This site on phosphoribosyl-AMP cyclohydrolase posed a problem of mixed chemistry. At the end of a helix and along a neighbouring strand, hydrophobic side chains lay among acids, bases and exposed backbone groups. An antibody had to cover the greasy parts without leaving the polar ones short of partners.

Target sequence: MTAASGPAAASDPSCIRYDSRGLVPCVVQEWTTGEVLMLAYMNAESVRRTLETGTTWFFSRSRNEYWNKGATSGHFQKVRELRYDCDGDTLLAIVEQTGGACHTGDFTCFDGRWLSPPAGERPPFLARGSASAQPSVREK

Starting antibody Fv: VH: QVQLQESGPGLVKPSQTLSLTCSFSGFSRSPSFLGLGWIRQPSGKGLEWLAYIYYDGVKKYNPSLKSRLTISKDTSKNQVSLKITSVTAADTAVYFCARFLFGAIYYWGQGTLVTVSS VL: DIQMTQSTSSLSASVGDRVTITCRASQRIYFSLAWYQQKPGKAVKLLIYYADDLYSGVPSRFSGSGSGTDYTLTISSLQQEDFATYFCQQGDDGLTTFGQGTKLEIK

Computed backbone of the complex, before any changes:
Amino acid sequence: MTAASGPAAASDPSCIRYDSRGLVPCVVQEWTTGEVLMLAYMNAESVRRTLETGTTWFFSRSRNEYWNKGATSGHFQKVRELRYDCDGDTLLAIVEQTGGACHTGDFTCFDGRWLSPPAGERPPFLARGSASAQPSVREK
Amino acid sequence: QVQLQESGPGLVKPSQTLSLTCSFSGFSRSPSFLGLGWIRQPSGKGLEWLAYIYYDGVKKYNPSLKSRLTISKDTSKNQVSLKITSVTAADTAVYFCARFLFGAIYYWGQGTLVTVSS
Amino acid sequence: DIQMTQSTSSLSASVGDRVTITCRASQRIYFSLAWYQQKPGKAVKLLIYYADDLYSGVPSRFSGSGSGTDYTLTISSLQQEDFATYFCQQGDDGLTTFGQGTKLEIK
Repeated sequence: MTAASGPAAASDPSCIRYDSRGLVPCVVQEWTTGEVLMLAYMNAESVRRTLETGTTWFFSRSRNEYWNKGATSGHFQKVRELRYDCDGDTLLAIVEQTGGACHTGDFTCFDGRWLSPPAGERPPFLARGSASAQPSVREK
Repeated sequence: QVQLQESGPGLVKPSQTLSLTCSFSGFSRSPSFLGLGWIRQPSGKGLEWLAYIYYDGVKKYNPSLKSRLTISKDTSKNQVSLKITSVTAADTAVYFCARFLFGAIYYWGQGTLVTVSS
Repeated sequence: DIQMTQSTSSLSASVGDRVTITCRASQRIYFSLAWYQQKPGKAVKLLIYYADDLYSGVPSRFSGSGSGTDYTLTISSLQQEDFATYFCQQGDDGLTTFGQGTKLEIK
């Protein structure tokens, strides 16, 4: 289905390209709704902890410390998949979100924060290559 | 299919070094991304985690055994190895190679028995 | 370190019974709780991960529940092939710890 042609074969962790500060951004997307929940940074140890525990671990640039999303609030992100992008400099974590992803209580960190006017109702998404509108299932 | 195969000496004398090898297949040539390691089970007893090695070469050891354990990998041979120094009868166990991800062990080898006996 | 305790080392039941096996953590854990089945001469099998998620290919009579420190594995209608030893496991901080095991004996 998908043929990865990145710097190395698919599933190769050496394909993660950390920036000069040892960091890689991680986009977090909700497993069920498909919504983008947040973006935060990881270093190599954060990635190991995430793979190890099945919960998202990030590195705070401003606080210079690790944090486990949900450890204080209980709003954990249960990891279903962790992916890297085509040149390895961004990660995607597909998670089941408990409660809101934002400490303000919002489901996503982007809720209610427009720089352009809100668009109208969005039509349902279609699966790639499908002749029928099957909006939900994507092969892993 | 993911396959894990342990290889070990069967019998080791006390005070010697126990060497184990896990050969793996069924995922990419760099399977270390997902973490591989070792778990043991003494006869009639529970399971004890020994060590993991990660994609970037970072190693993690059971703190109670750390001074006697060395885990390593050889990606060209698709192998992960464990050494346990200064063995005693307490090290007699079935040794399992294991692949873990997201807080669980999804694949276990069949196990290899190692007996420490004079 | 987080200690995992399975207070029952052996449990006898009949085919068709509902069986519950318990596991207690010495301190709170979050998601990294798994259950395994071990039969003599067979590879260890994952049954439940993330405390209550059924692993692919595992019969639906198996279920997991619990949170915090107290977790259970339930077999809703025991079958002949379910004779085995069952272990819980936590991996919450990268230190994998197993319960002592509960041997399920079928009368």

Every structure and effect described here came from a model's prediction and its assessment of the interface, not from measurement. Residues are numbered sequentially along each chain, not by an antibody scheme. Each mutant was built on and compared with the incumbent, the best design up to that point.

## Mutant 1: Swaps in both chains

Incorporating heavy-chain p.Asp56Glu/p.Gly103Ala and light-chain p.Tyr49Asp was predicted to reduce affinity sharply. In the incumbent, heavy-chain Asp56 formed a salt bridge with target Arg48, heavy-chain Gly103 bonded backbone to backbone with target Glu52, and light-chain framework Tyr49 hydrogen-bonded to target Arg80. The mutant could not be placed reliably. A methyl group may have crowded the close backbone pairing, but no single swap could be blamed.

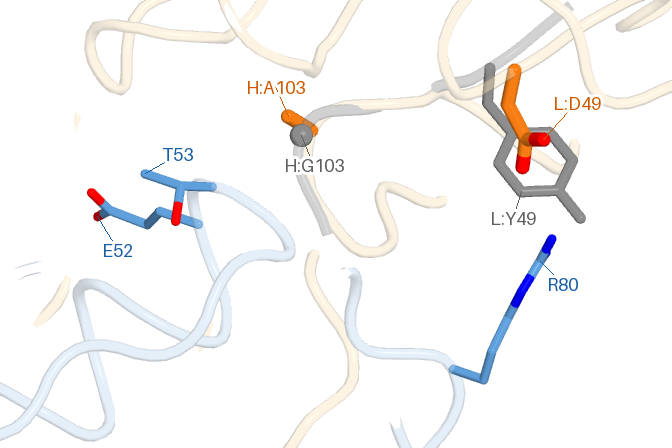
Heavy-chain p.Gly103Ala and light-chain p.Tyr49Asp, with old side chains gray, new ones orange, and target Glu52, Thr53 and Arg80 blue. Here and below, any dashes link polar atoms that lie close in one sampled model; the text goes by what most predictions agree on, which may be fewer bonds.

## Mutant 2: Arginine in CDR-H1

Under heavy-chain p.Ser32Arg, modelled affinity held steady. Neither side chain made a lasting contact, so the added charge apparently found no partner. Heavy-chain Tyr55 gained packing against target Ser14, but the incumbent stayed.

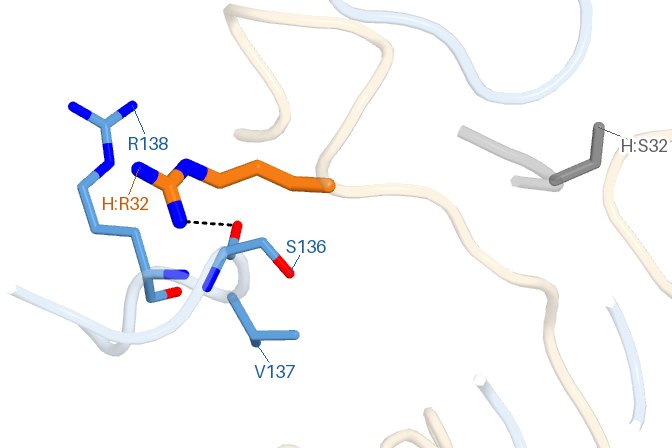
Heavy-chain p.Ser32Arg near target Ser136, Val137 and Arg138, with the old binder overlaid on the new pose.

## Mutant 3: Asparagine in CDR-H3

Once heavy-chain p.Phe102Asn was in the sequence, expected affinity was far lower. The phenylalanine had rested against target Leu51, Gly54 and Val79 while its backbone bonded to that of Leu51. With asparagine, no dependable binding arrangement emerged. A short polar amide was probably a poor cover for this hydrophobic patch, and the swap was dropped.

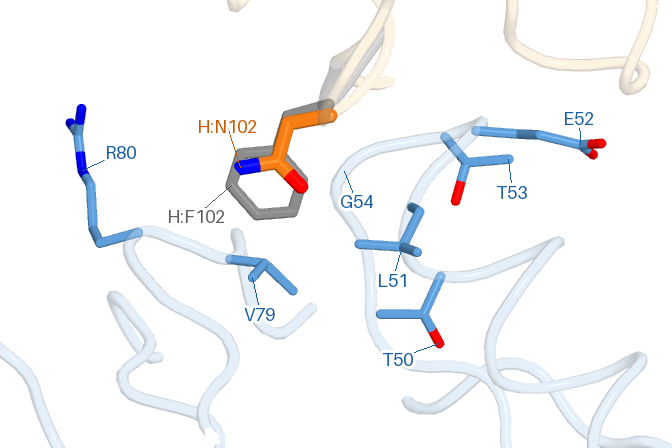
Heavy-chain p.Phe102Asn with target Leu51, Gly54, Val79 and their neighbours.

## Mutant 4: Across the heavy-chain loops

Our model estimated that heavy-chain p.Ser30Glu/p.Val58Tyr/p.Phe102Tyr left binding about the same. In the heavy chain, Glu30 lost serine's faint contact with target Ser11, and Tyr58 lay against target Arg48 as valine had. Heavy-chain Tyr102 kept phenylalanine's contacts and added a hydrogen bond to the backbone of target Leu82. Another aromatic ring thus seemed acceptable there, although none of these swaps was kept.

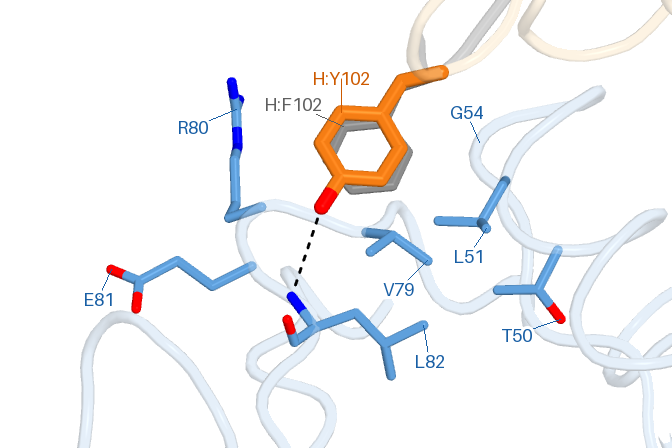
Heavy-chain p.Phe102Tyr with target Leu51, Gly54, Val79 and Leu82.

## Mutant 5: An added methyl group

The heavy-chain p.Ser28Thr variant had a predicted affinity similar to the incumbent's. This CDR-H1 position made no consistent contact with either side chain. Heavy-chain Tyr55 lost its packing against target Leu51 at no evident cost, and serine was retained.

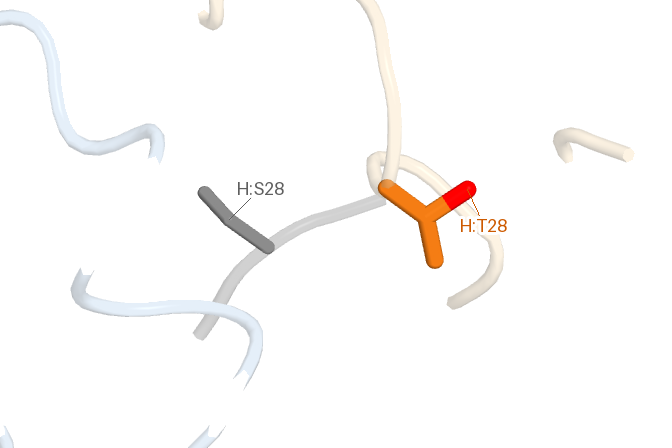
Heavy-chain p.Ser28Thr, with the old binder overlaid on the new pose and no target residue near enough to draw.

## Mutant 6: Tryptophan in CDR-H2

In the heavy-chain p.Val58Trp variant, computed binding strength was preserved. The pose shifted, but tryptophan leaned on target Arg48 just as valine had. Extra bulk seemed to offer little here, so valine stayed.

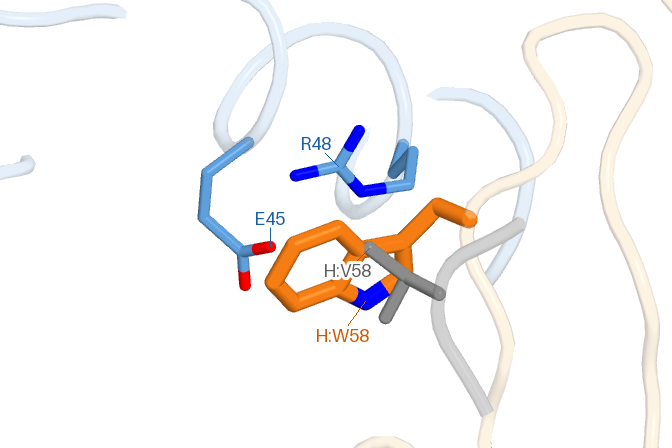
Heavy-chain p.Val58Trp beside target Glu45 and Arg48.

## Mutant 7: Tryptophan in CDR-L1

Incorporating light-chain p.Tyr30Trp was not predicted to alter affinity appreciably. Both rings packed against Phe76 in a target loop, suggesting that tyrosine already supplied enough aromatic surface. The incumbent stood.

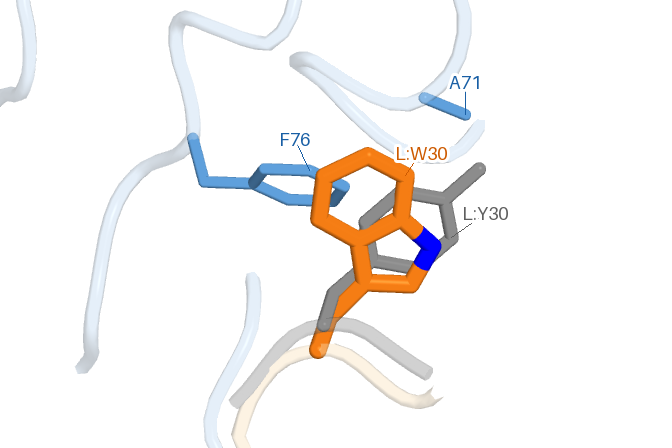
Light-chain p.Tyr30Trp beside target Ala71 and Phe76.

## Mutant 8: Methionine in CDR-H1

Under heavy-chain p.Phe33Met, expected affinity stayed level. Phenylalanine had packed against target Pro13, whereas methionine found no steady partner. That contact therefore appeared dispensable, though the swap was not adopted.

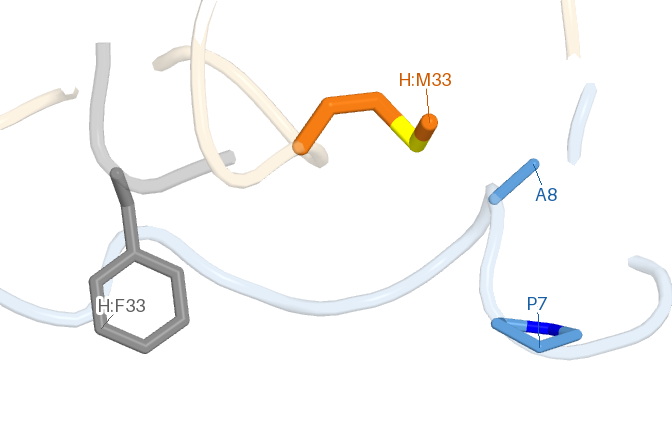
Heavy-chain p.Phe33Met near target Pro7 and Ala8, with the old binder overlaid on the new pose.

## Mutant 9: Three aromatic positions

Once heavy-chain p.Phe33Ala/p.Tyr54Lys and light-chain p.Tyr30Phe were in the sequence, predicted affinity was much lower. Heavy-chain Tyr54 had packed against target Arg48 and Glu52 and hydrogen-bonded to the latter, while the other two rings had met target Pro13 and Phe76. The mutant had no trustworthy pose and was discarded. Since the other positions had tolerated change, trading a ring for a positive charge beside target Arg48 was a plausible cause, but it was not tested alone.

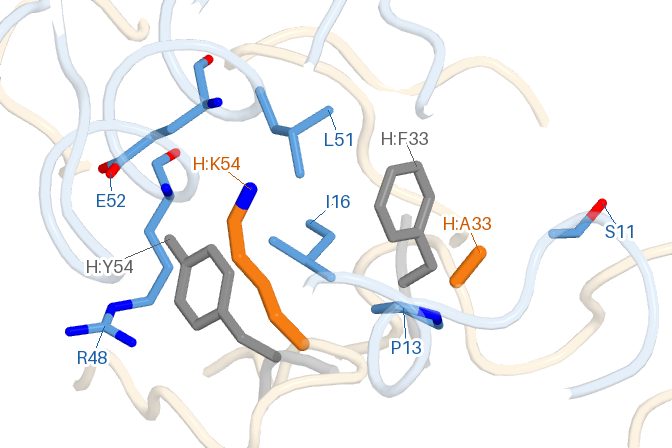
Heavy-chain p.Phe33Ala/p.Tyr54Lys overlaid on the earlier pose, near target Pro13, Arg48, Leu51 and Glu52.

## Mutant 10: CDR-H2 and CDR-L2

Our model estimated that heavy-chain p.Tyr54Arg/p.Val58Glu with light-chain p.Tyr50Leu greatly diminished binding. Both heavy-chain positions had packed against target Arg48. Light-chain Tyr50 had lain against target Gly54 and Lys78 and hydrogen-bonded to the backbone of Gly54 and Val79, which a leucine side chain cannot do. Losing either tyrosine could have mattered, but the mutant's placement was too uncertain to show new contacts. All three swaps were dropped.

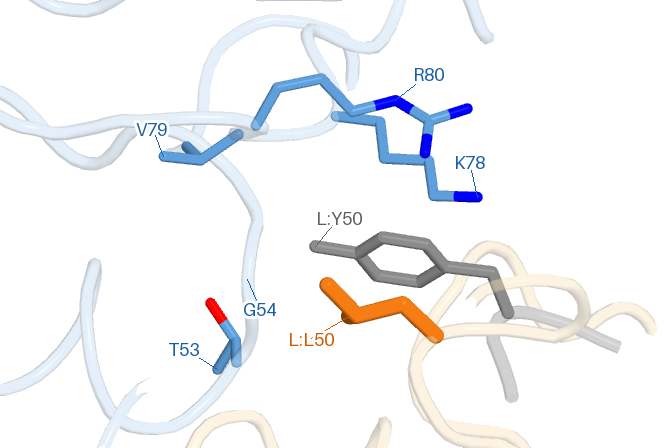
Light-chain p.Tyr50Leu with target Gly54, Lys78 and Val79.

## Mutant 11: Removing a hydroxyl

The heavy-chain p.Tyr54Phe variant had higher predicted affinity and became the incumbent. The ring still packed against target Arg48 and Glu52 but gave up its hydrogen bond, suggesting that the ring mattered more than the hydroxyl. Neighbouring heavy-chain Tyr55 gained packing against target Arg48 and a bond to its backbone, which may have helped. Against that, heavy-chain Asp56 approached the similarly charged target Glu45, and light-chain Ser32 lost its bond to the backbone of target Thr53.

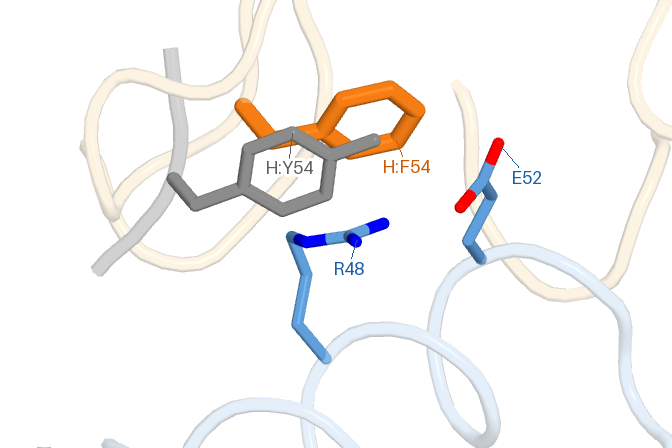
Heavy-chain p.Tyr54Phe beside target Arg48 and Glu52.

## Mutant 12: CDR-H2, CDR-L1 and CDR-L3

In the variant with heavy-chain p.Lys60Arg and light-chain p.Phe31Ile/p.Thr96Tyr, the modelled interaction was strengthened. Heavy-chain Arg60, like lysine, bridged to target Glu52 while lying near the positive Arg48. Light-chain Ile31 kept the packing against target Thr55, Phe76 and Lys78, and light-chain Tyr96 grazed target Glu52, where threonine had made no stable contact.

The pose also shifted: heavy-chain Tyr52 now packed against and hydrogen-bonded to target Glu52, and heavy-chain Phe54 reached target Leu51. A closer fit around the helix may explain the gain, though no swap could be credited alone. All three were carried forward.

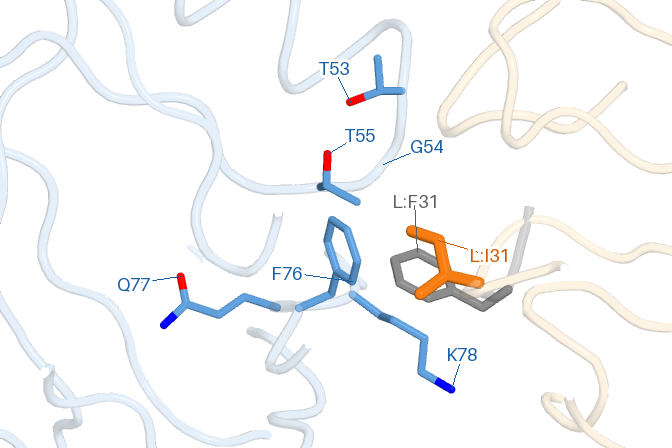
Light-chain p.Phe31Ile with target Thr55, Phe76 and Lys78.

## Mutant 13: Isoleucine in CDR-H1

Incorporating heavy-chain p.Gly35Ile was predicted to boost affinity. Glycine had made no lasting contact, whereas isoleucine packed against target Leu51 and Glu52, probably filling unused space beside the helix. As the pose adjusted, heavy-chain Arg60 gained a salt bridge to target Glu45, and light-chain Tyr96 bonded to the backbone of target Glu52. Heavy-chain Leu34 and Tyr55 released target Pro13, and heavy-chain Phe54 left target Leu51. This mutant became the incumbent.

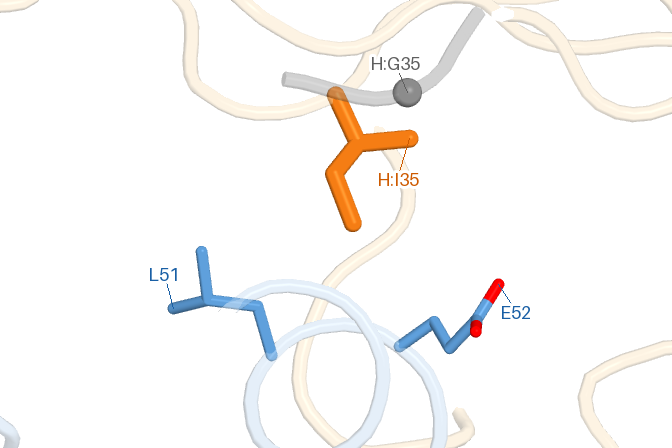
Heavy-chain p.Gly35Ile beside target Leu51 and Glu52.

## Mutant 14: Lysine in CDR-H1

Under heavy-chain p.Pro31Lys, computed affinity held steady. Proline had brushed target Cys15, and lysine only skimmed target Asp12, without forming a salt bridge. Heavy-chain Leu34 and Tyr55 regained target Pro13, again suggesting that contacts there counted for little. The swap was not kept.

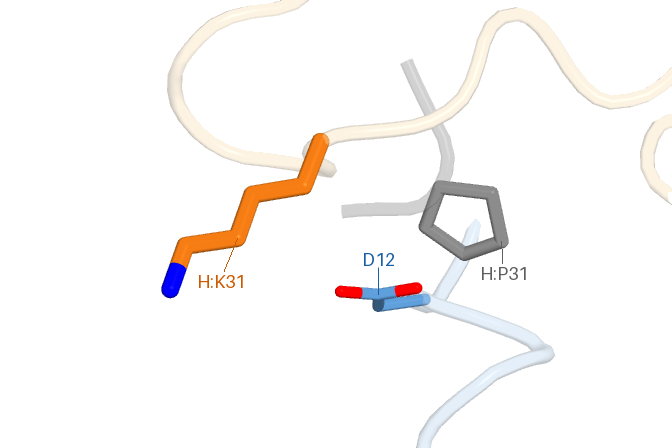
Heavy-chain p.Pro31Lys near target Asp12, with the old binder overlaid on the new pose.

## Mutant 15: CDR-H3 and CDR-L3

Once heavy-chain p.Leu101Glu/p.Phe102Gln and light-chain p.Asp92Gly were in the sequence, expected affinity was lower. Heavy-chain Glu101 scarcely reached target Leu51, against which leucine had packed. Heavy-chain Gln102 kept the backbone bond to target Leu51 and the contact with Gly54, and added a bond to the backbone of target Val79, but lost the packing on Leu51 and Val79. Light-chain position 92 only grazed target Thr53 either way.

Elsewhere, heavy-chain Tyr55 gained packing against target Pro13 and Leu51, while light-chain Ile31 and Tyr50 lost theirs against target Phe76 and Val79, respectively. Poorer hydrophobic cover was the likely cost, echoing mutant 3, although these swaps were not separated. The incumbent remained.

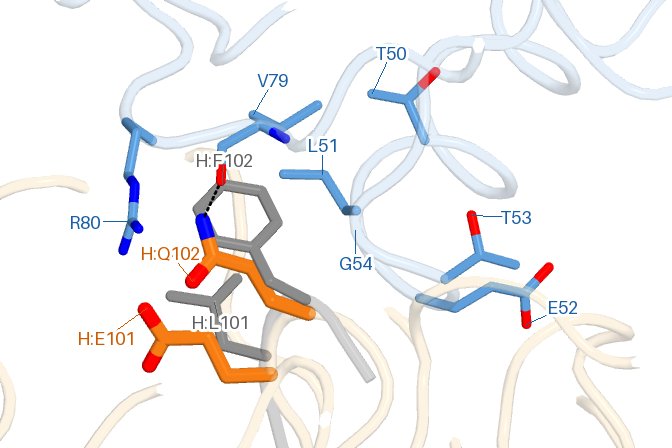
Heavy-chain p.Leu101Glu/p.Phe102Gln with target Leu51, Gly54 and Val79.

## What the predictions favored

The best design was mutant 13, with far stronger predicted binding than the start. It carried heavy-chain p.Gly35Ile/p.Tyr54Phe/p.Lys60Arg and light-chain p.Phe31Ile/p.Thr96Tyr.

Final sequence: VH: QVQLQESGPGLVKPSQTLSLTCSFSGFSRSPSFLILGWIRQPSGKGLEWLAYIFYDGVKRYNPSLKSRLTISKDTSKNQVSLKITSVTAADTAVYFCARFLFGAIYYWGQGTLVTVSS VL: DIQMTQSTSSLSASVGDRVTITCRASQRIYISLAWYQQKPGKAVKLLIYYADDLYSGVPSRFSGSGSGTDYTLTISSLQQEDFATYFCQQGDDGLYTFGQGTKLEIK

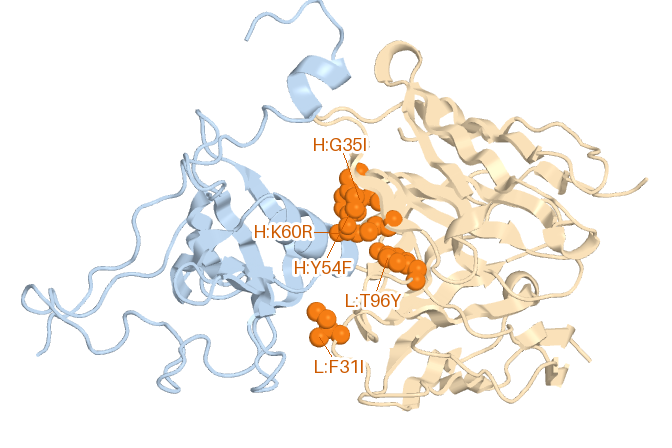
The whole final complex, with the target pale blue, the binder pale orange, and side chains that differ from the start as orange spheres.

The predictions favored hydrophobic cover around target Leu51, Glu52 and Val79. In the heavy chain, that meant isoleucine at 35, phenylalanine at 54 and an aromatic ring at 102, alongside Leu101. Polar partners surrounded this core. Heavy-chain Phe102 and Gly103 paired with the target backbone, while heavy-chain Tyr52 and Arg60 and light-chain Tyr96 engaged target Glu52. Light-chain Tyr50 bonded to the backbone of target Gly54 and Val79. Acids met the target's bases, with heavy-chain Asp56 at target Arg48 and light-chain Asp53 at target Lys78 and Arg80.

Larger rings at heavy-chain 58 or light-chain 30 brought no predicted benefit, nor did the single swaps at heavy-chain 28 and 31 to 33. The predictions argued most directly against a small polar residue at heavy-chain 102. On the weaker evidence of combined swaps, they also disfavored charges at heavy-chain 54 or 101 and replacement of heavy-chain Gly103 or light-chain Tyr50.